# Designing a minibinder against a LytTR DNA-binding domain

A tryptophan, set in a helix close to a leucine and a phenylalanine, was the most distinctive residue of the site studied here. Beside that helix lay the N-terminal strands of the target, a LytTR family transcriptional regulator DNA-binding domain-containing protein from Brevibacillus.

Target sequence: MPSFPVVDRKNNCIVYLDTKDVLLVKFARDGNIIFAEGNNQYREFHVLDDWSLFLKPEGFEWIDRGNIVNMNKIESQKNQYVFFNPPYNIKENQVYSTVSRTYINKVTEILRNKK

Starting 66-residue minibinder: VKREPFTGEAIKQLEKWHDERFKYYAKEFEKTGKISPEDLKKLKRFLRRIRKFFGKFGEEIQEEQQ

Backbone model:
Amino acid sequence: MPSFPVVDRKNNCIVYLDTKDVLLVKFARDGNIIFAEGNNQYREFHVLDDWSLFLKPEGFEWIDRGNIVNMNKIESQKNQYVFFNPPYNIKENQVYSTVSRTYINKVTEILRNKK
Amino acid sequence: VKREPFTGEAIKQLEKWHDERFKYYAKEFEKTGKISPEDLKKLKRFLRRIRKFFGKFGEEIQEEQQ
């Protein structure tokens, strides 16, 4: 499915996110999760582990304890950082994810196989 | 990005999508053993949490209209 509804608690509404524009879903310090979709982010309070199962058929995978990323959108890796295509920016900051040592070889192999 | 108010219809669409996802994983499990029964339980639990949360908002909307 190309889009899915999430609850936007800030504006008390339902927002439909497009899976092809969601680069990553990450854990926030306040116990909520953040969907980075396009040049925007949306705060959601559901458990990240549940969303990982929900989004896995769409190509999302864990690459760090607090991040699941759209593996179809990974463009490059520099040290422990992973960058995406298209390169969206949220509040003038490029969207990126971290990658743990456990997953670094998985990410490197994926990038090597992309053309 | 499409924005909608809280409605019972949005809840029904989310439940439908979750039901489709559950069927997908159940089918893959039967064929390959790739998805564990524990993961299927997590998906069912997620649906219950969604219904509990969104149902409360849906009840508030219906109550205001009635």
């Amino acid at each position: 499915m190309p889009s899915f509804p999430v609850v936007d608690r800030k504006n008390n509404c339902i927002v439909y996110l497009d899976t092809k524009d969601v680069l990553l879903v990450k854990f926030a310090r306040d116990g909520n999760i953040i969907f980075a979709e396009g040049n925007n982010q949306y705060r959601e309070f559901h458990v990240l582990d549940d969303w990982s199962l929900f989004l896995k058929p769409e190509g999302f995978e864990w690459i760090d304890r607090g991040n699941i990323v759209n593996m179809n959108k990974i463009e490059s890796q520099k040290n422990q950082y992973v960058f995406f295509n298209p390169p969206y920016n949220i509040k003038e900051n490029q969207v990126y994810s971290t990658v743990s040592r456990t997953y670094i070889n998985k990410v490197t192999e994926i990038l090597r196989n992309k053309k | 990005v499409k924005r909608e108010p809280f409605t019972g219809e949005a809840i029904k669409q989310l439940e439908k999508w979750h039901d489709e996802r559950f069927k997908y994983y159940a089918k893959e499990f039967e064929k390959t053993g790739k998805i564990s029964p524990e993961d299927l339980k997590k998906l069912k639990r997620f649906l219950r949490r969604i219904r509990k949360f969104f149902g409360k908002f849906g009840e508030e909307i219906q109550e205001e209209q009635q």

All structures and binding effects described here were predicted by computation, and none was measured. A script chose the mutations and applied each set to the running best, against which the new design was judged. The starting binder could not be placed on the target with confidence.

## The binder's helices and N-terminal strand

The first design combined Q13K in helix 1 with K42R and L43F in helix 2, and it ranked lower than the start. Neither molecule had a reliable binding mode, so contacts could not explain the difference. The start remained the running best.

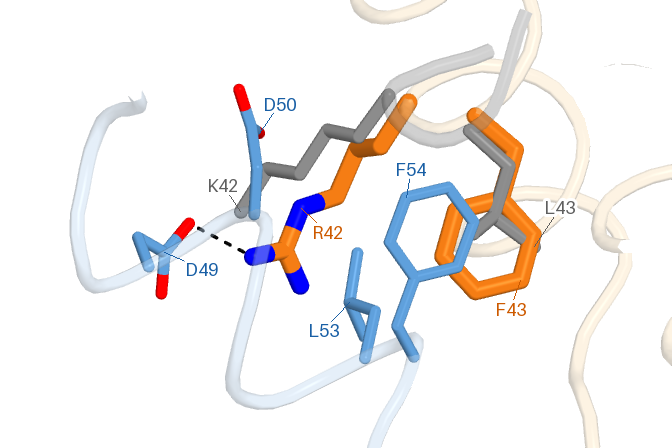
K42R and L43F near target Asp49, Asp50, Leu53 and Phe54, with old side chains in gray, new ones in orange and target residues in blue. The close-ups each come from a single predicted structure, whose polar contacts are dashed; the text goes by what most predictions agree on, which may be fewer bonds.

W17Q, R45Y and F46N were together predicted to weaken binding, and were dropped. The position of the binder again stayed uncertain. Two large aromatic side chains had become polar amides, which may have removed surface suited to burial against the target.

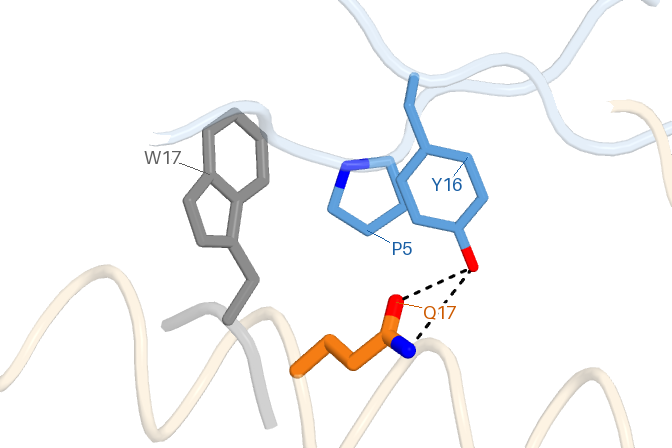
W17Q near target Pro5 and Tyr16, with the old binder laid onto the new pose.

With E4V and H18Y, the design came out ahead in the prediction and became the running best. A defined complex now emerged. Val4, in the binder's strand, formed a backbone hydrogen bond with target Ile14 and rested against target Tyr16, while Tyr18 in helix 1 lay on target Pro5 and Phe54. Valine favors β-structure, and tyrosine offers a broader nonpolar face than histidine, so either or both could have helped.

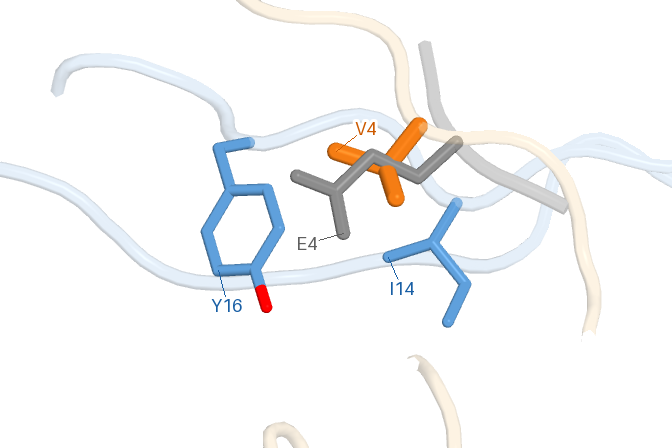
E4V beside target Ile14 and Tyr16.

## The rim and the strand's flanks

The pair D39S and E60K, both in helix 2, ranked lower and was discarded. Binder Asp39 had only grazed target Leu53, whereas Glu60 had formed a salt bridge with target Arg9. The variant had no dependable placement, possibly because the charge reversal brought lysine near that arginine.

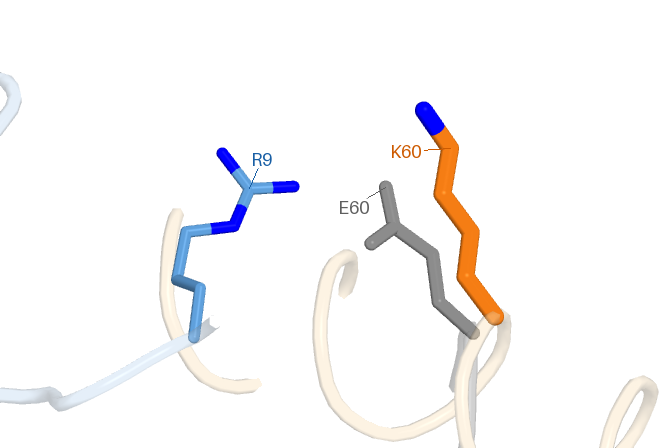
E60K near target Arg9, with the variant laid onto the earlier pose.

V1S with W17F left predicted binding about the same. Binder Ser1 lost valine's contact with target Val15, kept Leu17, and added hydrogen bonds involving Asp18, Glu37 and Tyr42. Binder Phe17 preserved tryptophan's packing on target Phe4, Pro5 and Phe54 and also reached Met1. Elsewhere, binder Arg3, Arg21 and Tyr25 lost hydrogen bonds, perhaps offsetting these gains. The running best was unchanged.

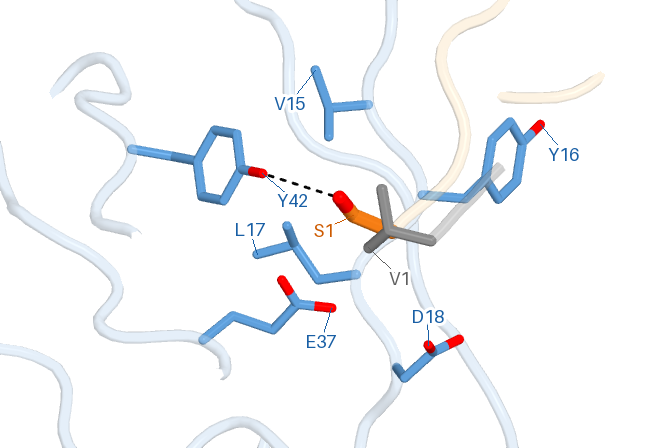
V1S among target Val15, Tyr16, Leu17, Asp18, Glu37 and Tyr42.

A design carrying F6Y, L14E and I50N was far less likely to bind, by the model, and was rejected. In the running best, binder Phe6 covered target Asn12, Cys13 and Ile14, binder Leu14 met target Pro5 and Ile14, and binder Ile50 touched target His46. Each replacement added polarity at a packed position, a plausible reason why the complex was no longer well defined.

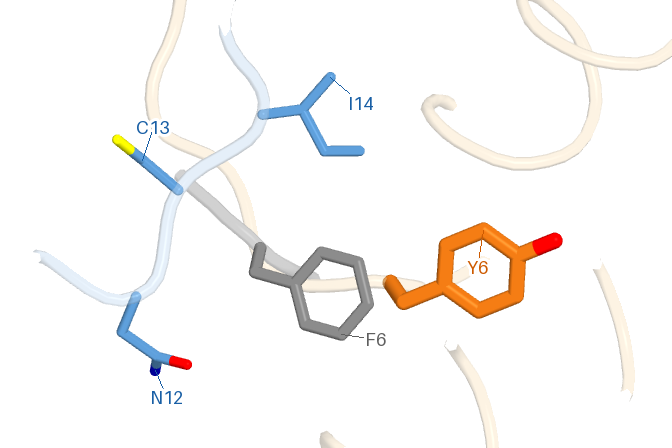
F6Y near target Asn12, Cys13 and Ile14, with the variant laid onto the earlier pose.

V1S returned alongside D39Q, and the design ranked level with the running best, which stayed in place. Ser1 again exchanged packing on target Val15 for hydrogen bonds around Asp18, Glu37 and Tyr42. Binder Gln39 brushed target Leu53 as lightly as aspartate had. Elsewhere, binder Arg49 lost its salt bridge to target Asp50, with no clear net cost.

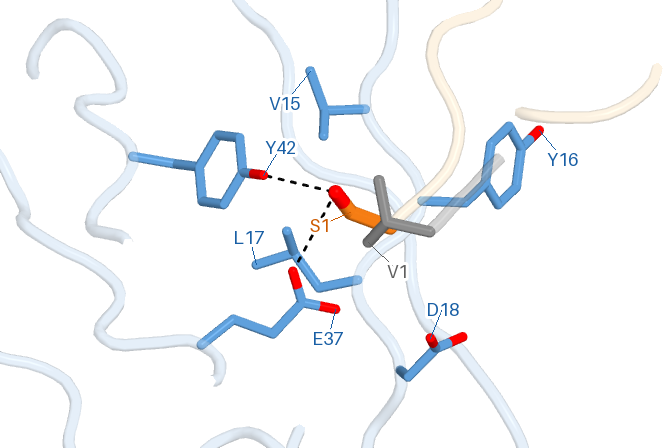
V1S with target Val15, Leu17, Asp18, Glu37 and Tyr42 around it.

K2F, R49Y and F57E produced a design that was far inferior by the score and was set aside. Binder Lys2 had paired its backbone with target Tyr16, Arg49 had bridged to target Asp50, and Phe57 had lain against target Val7 and Arg9. The variant could not be positioned reliably. Losing either the ion pair or the aromatic packing might have contributed.

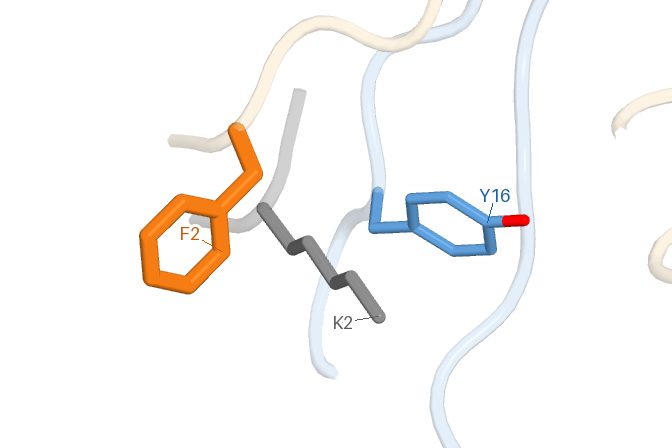
K2F next to target Tyr16.

## The helical face

E15I and F54Y were predicted to strengthen binding greatly, and both were carried forward. Position 15 had no persistent contact with the target before or after. In helix 2, binder Tyr54 retained phenylalanine's contact with target Val7, added packing on His46, and hydrogen-bonded to Glu44 and His46. A hydroxyl seemed to suit this boundary between nonpolar and polar surface, although Ile15 may have contributed indirectly. The gain came despite the loss of binder Glu60's salt bridge.

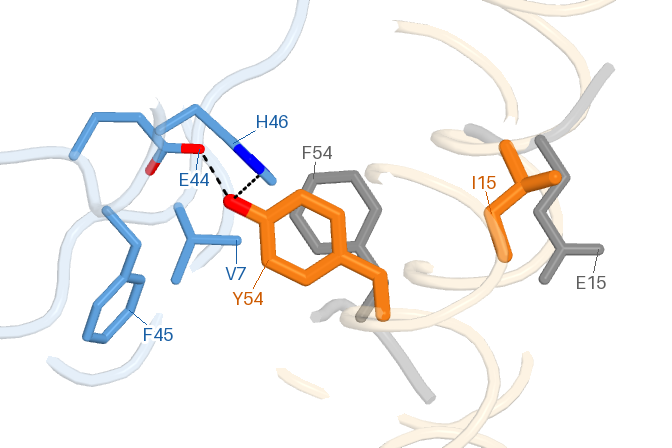
F54Y and E15I, shown with target Val7, Glu44, Phe45 and His46.

The design with Y25K and R49V came out far behind in the prediction and was not kept. Binder Tyr25 had packed against target Phe54 and Pro57 and hydrogen-bonded to the Phe54 backbone, while binder Arg49 had paired with target Asp50. Neither replacement held a lasting contact, so both binder helices probably lost a hold on the target's helix.

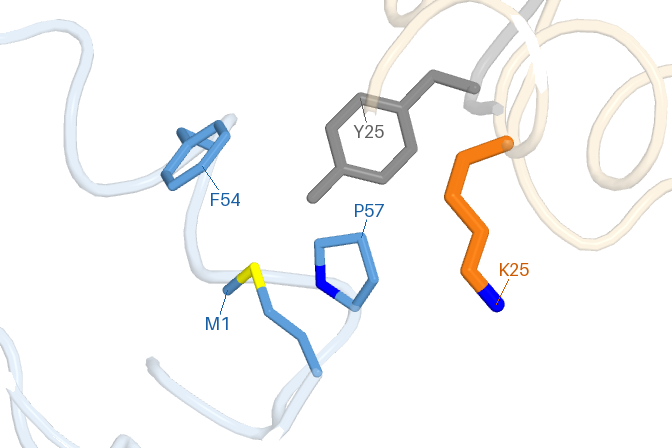
Y25K near target Met1, Phe54 and Pro57.

## The strand, its loop and the second helix

Combining V1S, F6M and L14A gave a design that ranked higher and took over as the running best. Binder Ser1 hydrogen-bonded to target Glu37. Met6 kept phenylalanine's packing on target Val7, Asn12, Cys13 and Ile14, and added a backbone hydrogen bond with Asn12. Binder Ala14 still touched target Pro5 but no longer reached Ile14, and binder Tyr54 traded its bond to target Glu44 for one to the Pro5 backbone. Since both earlier V1S designs had been neutral, flexible methionine and small alanine may have mattered more, perhaps by letting the strand settle.

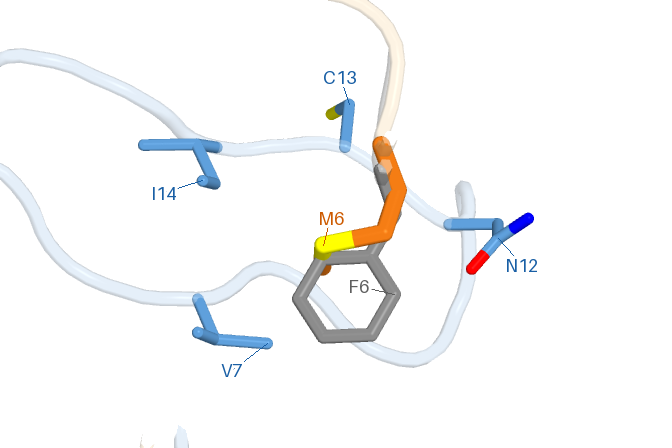
F6M against target Val7, Asn12, Cys13 and Ile14.

K2M, A10E and L43T were predicted to weaken binding sharply, and the running best stood. Binder Met2 kept the backbone pairing with target Tyr16 and added packing there, while Glu10, like alanine, made only glancing contact. Binder Thr43, however, lost leucine's contacts with target Leu53 and Phe54, and Met6 lost its backbone bond to target Asn12. A short, polar threonine was probably a poor match for the greasy patch on the target's helix.

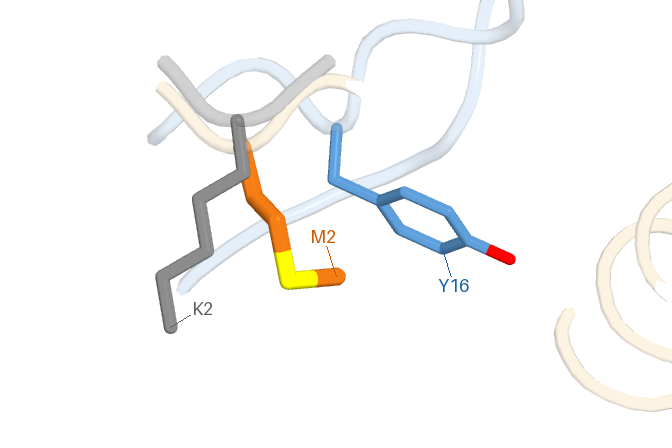
K2M beside target Tyr16.

D39N with F46K was less likely to bind, by the model, and was dropped. Binder Asn39 lost aspartate's contact with target Leu53. Binder Phe46 had nestled against target Asp50, Trp51 and Phe54, whereas lysine lay along Leu48 and Asp50 and formed a salt bridge with Asp49. The new ion pair apparently could not make up for the lost packing, most visibly that on the two aromatic rings.

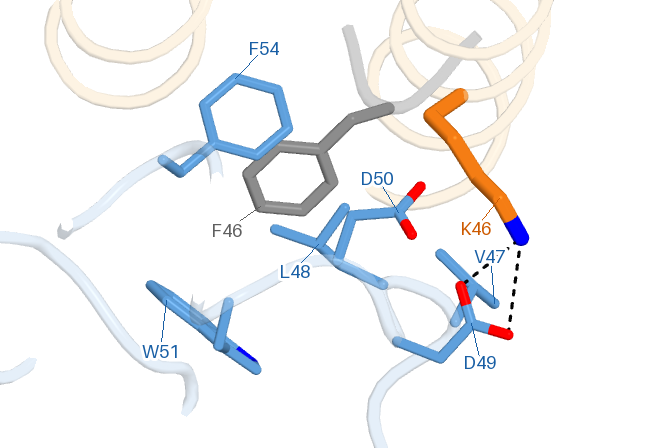
F46K among target Leu48, Asp49, Asp50, Trp51 and Phe54.

The set R3K, F46Y and F57A was inferior by the score and was also discarded. Binder Lys3 stayed against target Val15 but lacked arginine's salt bridge to Asp8 and hydrogen bond to Tyr42. Binder Tyr46 contacted target Asp50 and Leu53, leaving Trp51 and Phe54, and Ala57 was too short to reach target Val7 and Arg9. Every mutation gave up an interaction, so none could be singled out.

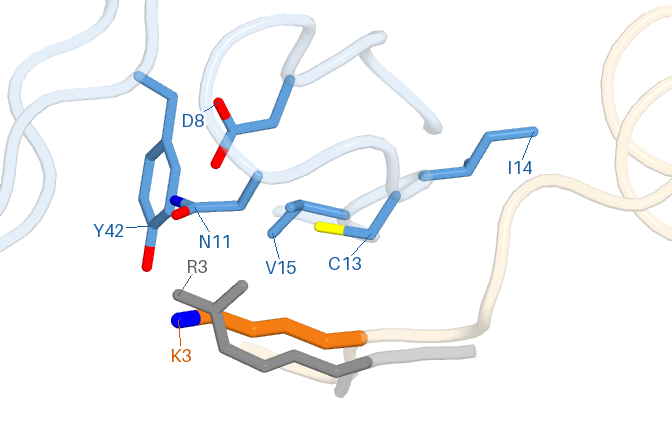
R3K near target Asp8, Cys13, Val15 and Tyr42.

## The target's N-terminus and helix

Q13E, W17F and E59R made the design more likely to bind, by the model, and it became the running best. Binder Glu13 only skimmed target Tyr16, as glutamine had, and position 59 remained without a stable partner. Binder Phe17 kept target Met1, Ser3, Phe4 and Pro5, but lost tryptophan's contacts with Pro2, Tyr16 and Phe54 and its hydrogen bond to the Ser3 backbone. Binder Ser1 gained backbone hydrogen bonds with target Asp18 and Glu37. These mixed changes did not clearly explain the improvement, particularly as W17F had earlier appeared in a neutral design.

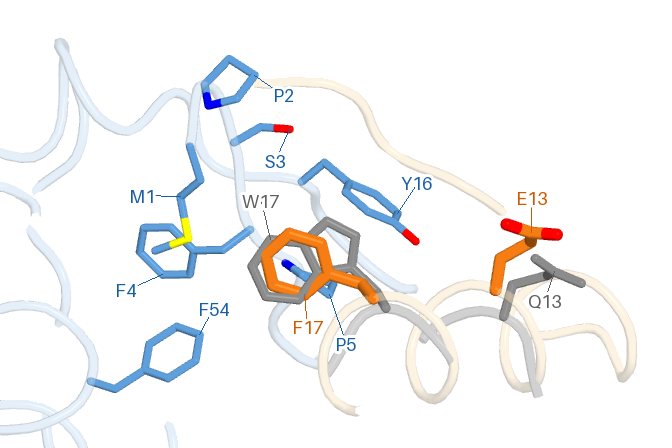
W17F and Q13E, shown with target Met1, Ser3, Phe4, Pro5, Tyr16 and Phe54.

L43I, F46K and R49H, all in helix 2, ranked far lower and were rejected. Binder Ile43 held target Leu53 but lost Phe54. Lys46 again paired with target Asp49 while leaving Trp51 and Phe54, and His49 merely grazed target Val47 where arginine had bridged to Asp50. Binder Tyr25 also lost its hydrogen bond to the backbone of target Phe54. Withdrawal from that residue on several sides offered a likely explanation.

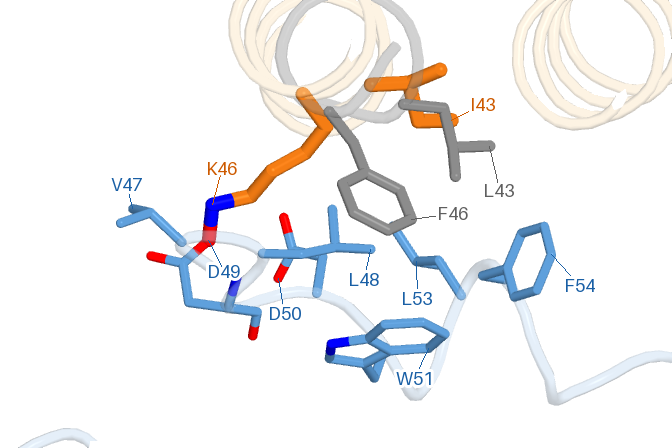
F46K and L43I near target Asp49, Asp50, Trp51, Leu53 and Phe54.

## The complete interface

The best design overall carried V1S, E4V, F6M, Q13E, L14A, E15I, W17F, H18Y, F54Y and E59R. It ranked far higher than the start, and its interface was predicted with confidence.

Final sequence: SKRVPMTGEAIKEAIKFYDERFKYYAKEFEKTGKISPEDLKKLKRFLRRIRKFYGKFGREIQEEQQ

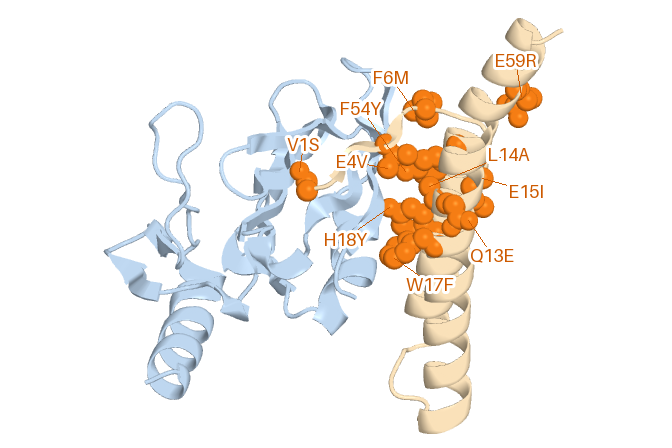
The whole final complex, with the target in pale blue, the binder in pale orange and side chains that differ from the start as orange spheres.

The predictions favored a binder that paired a short strand with the target's sheet and laid two helices over the adjoining nonpolar surface. Because mutations always came in groups, the preferences at single positions remain inferences. Binder Lys2, Val4 and Met6 made backbone bonds to target Tyr16, Ile14 and Asn12, respectively, with nonpolar side chains suiting positions 4 and 6. Arginine at position 3 reached target Asp8, and serine at position 1 fitted the polar rim.

Around target Pro5, Trp51 and Phe54, the predictions favored aromatic side chains at binder positions 17, 18, 25 and 46, with leucine at 43 and room for alanine at 14. Target Val7 was best served by tyrosine at 54 and phenylalanine at 53 and 57. At the edges, binder Arg49 and Arg21 complemented target Asp50 and Glu58.

The changes to avoid, by the model, were charged or small polar residues at packed positions such as 14, 25, 43, 46, 50 and 57. Every design that replaced binder Leu43, Phe46, Arg49 or Phe57 fell behind, even when it gained a salt bridge or the substitution looked conservative.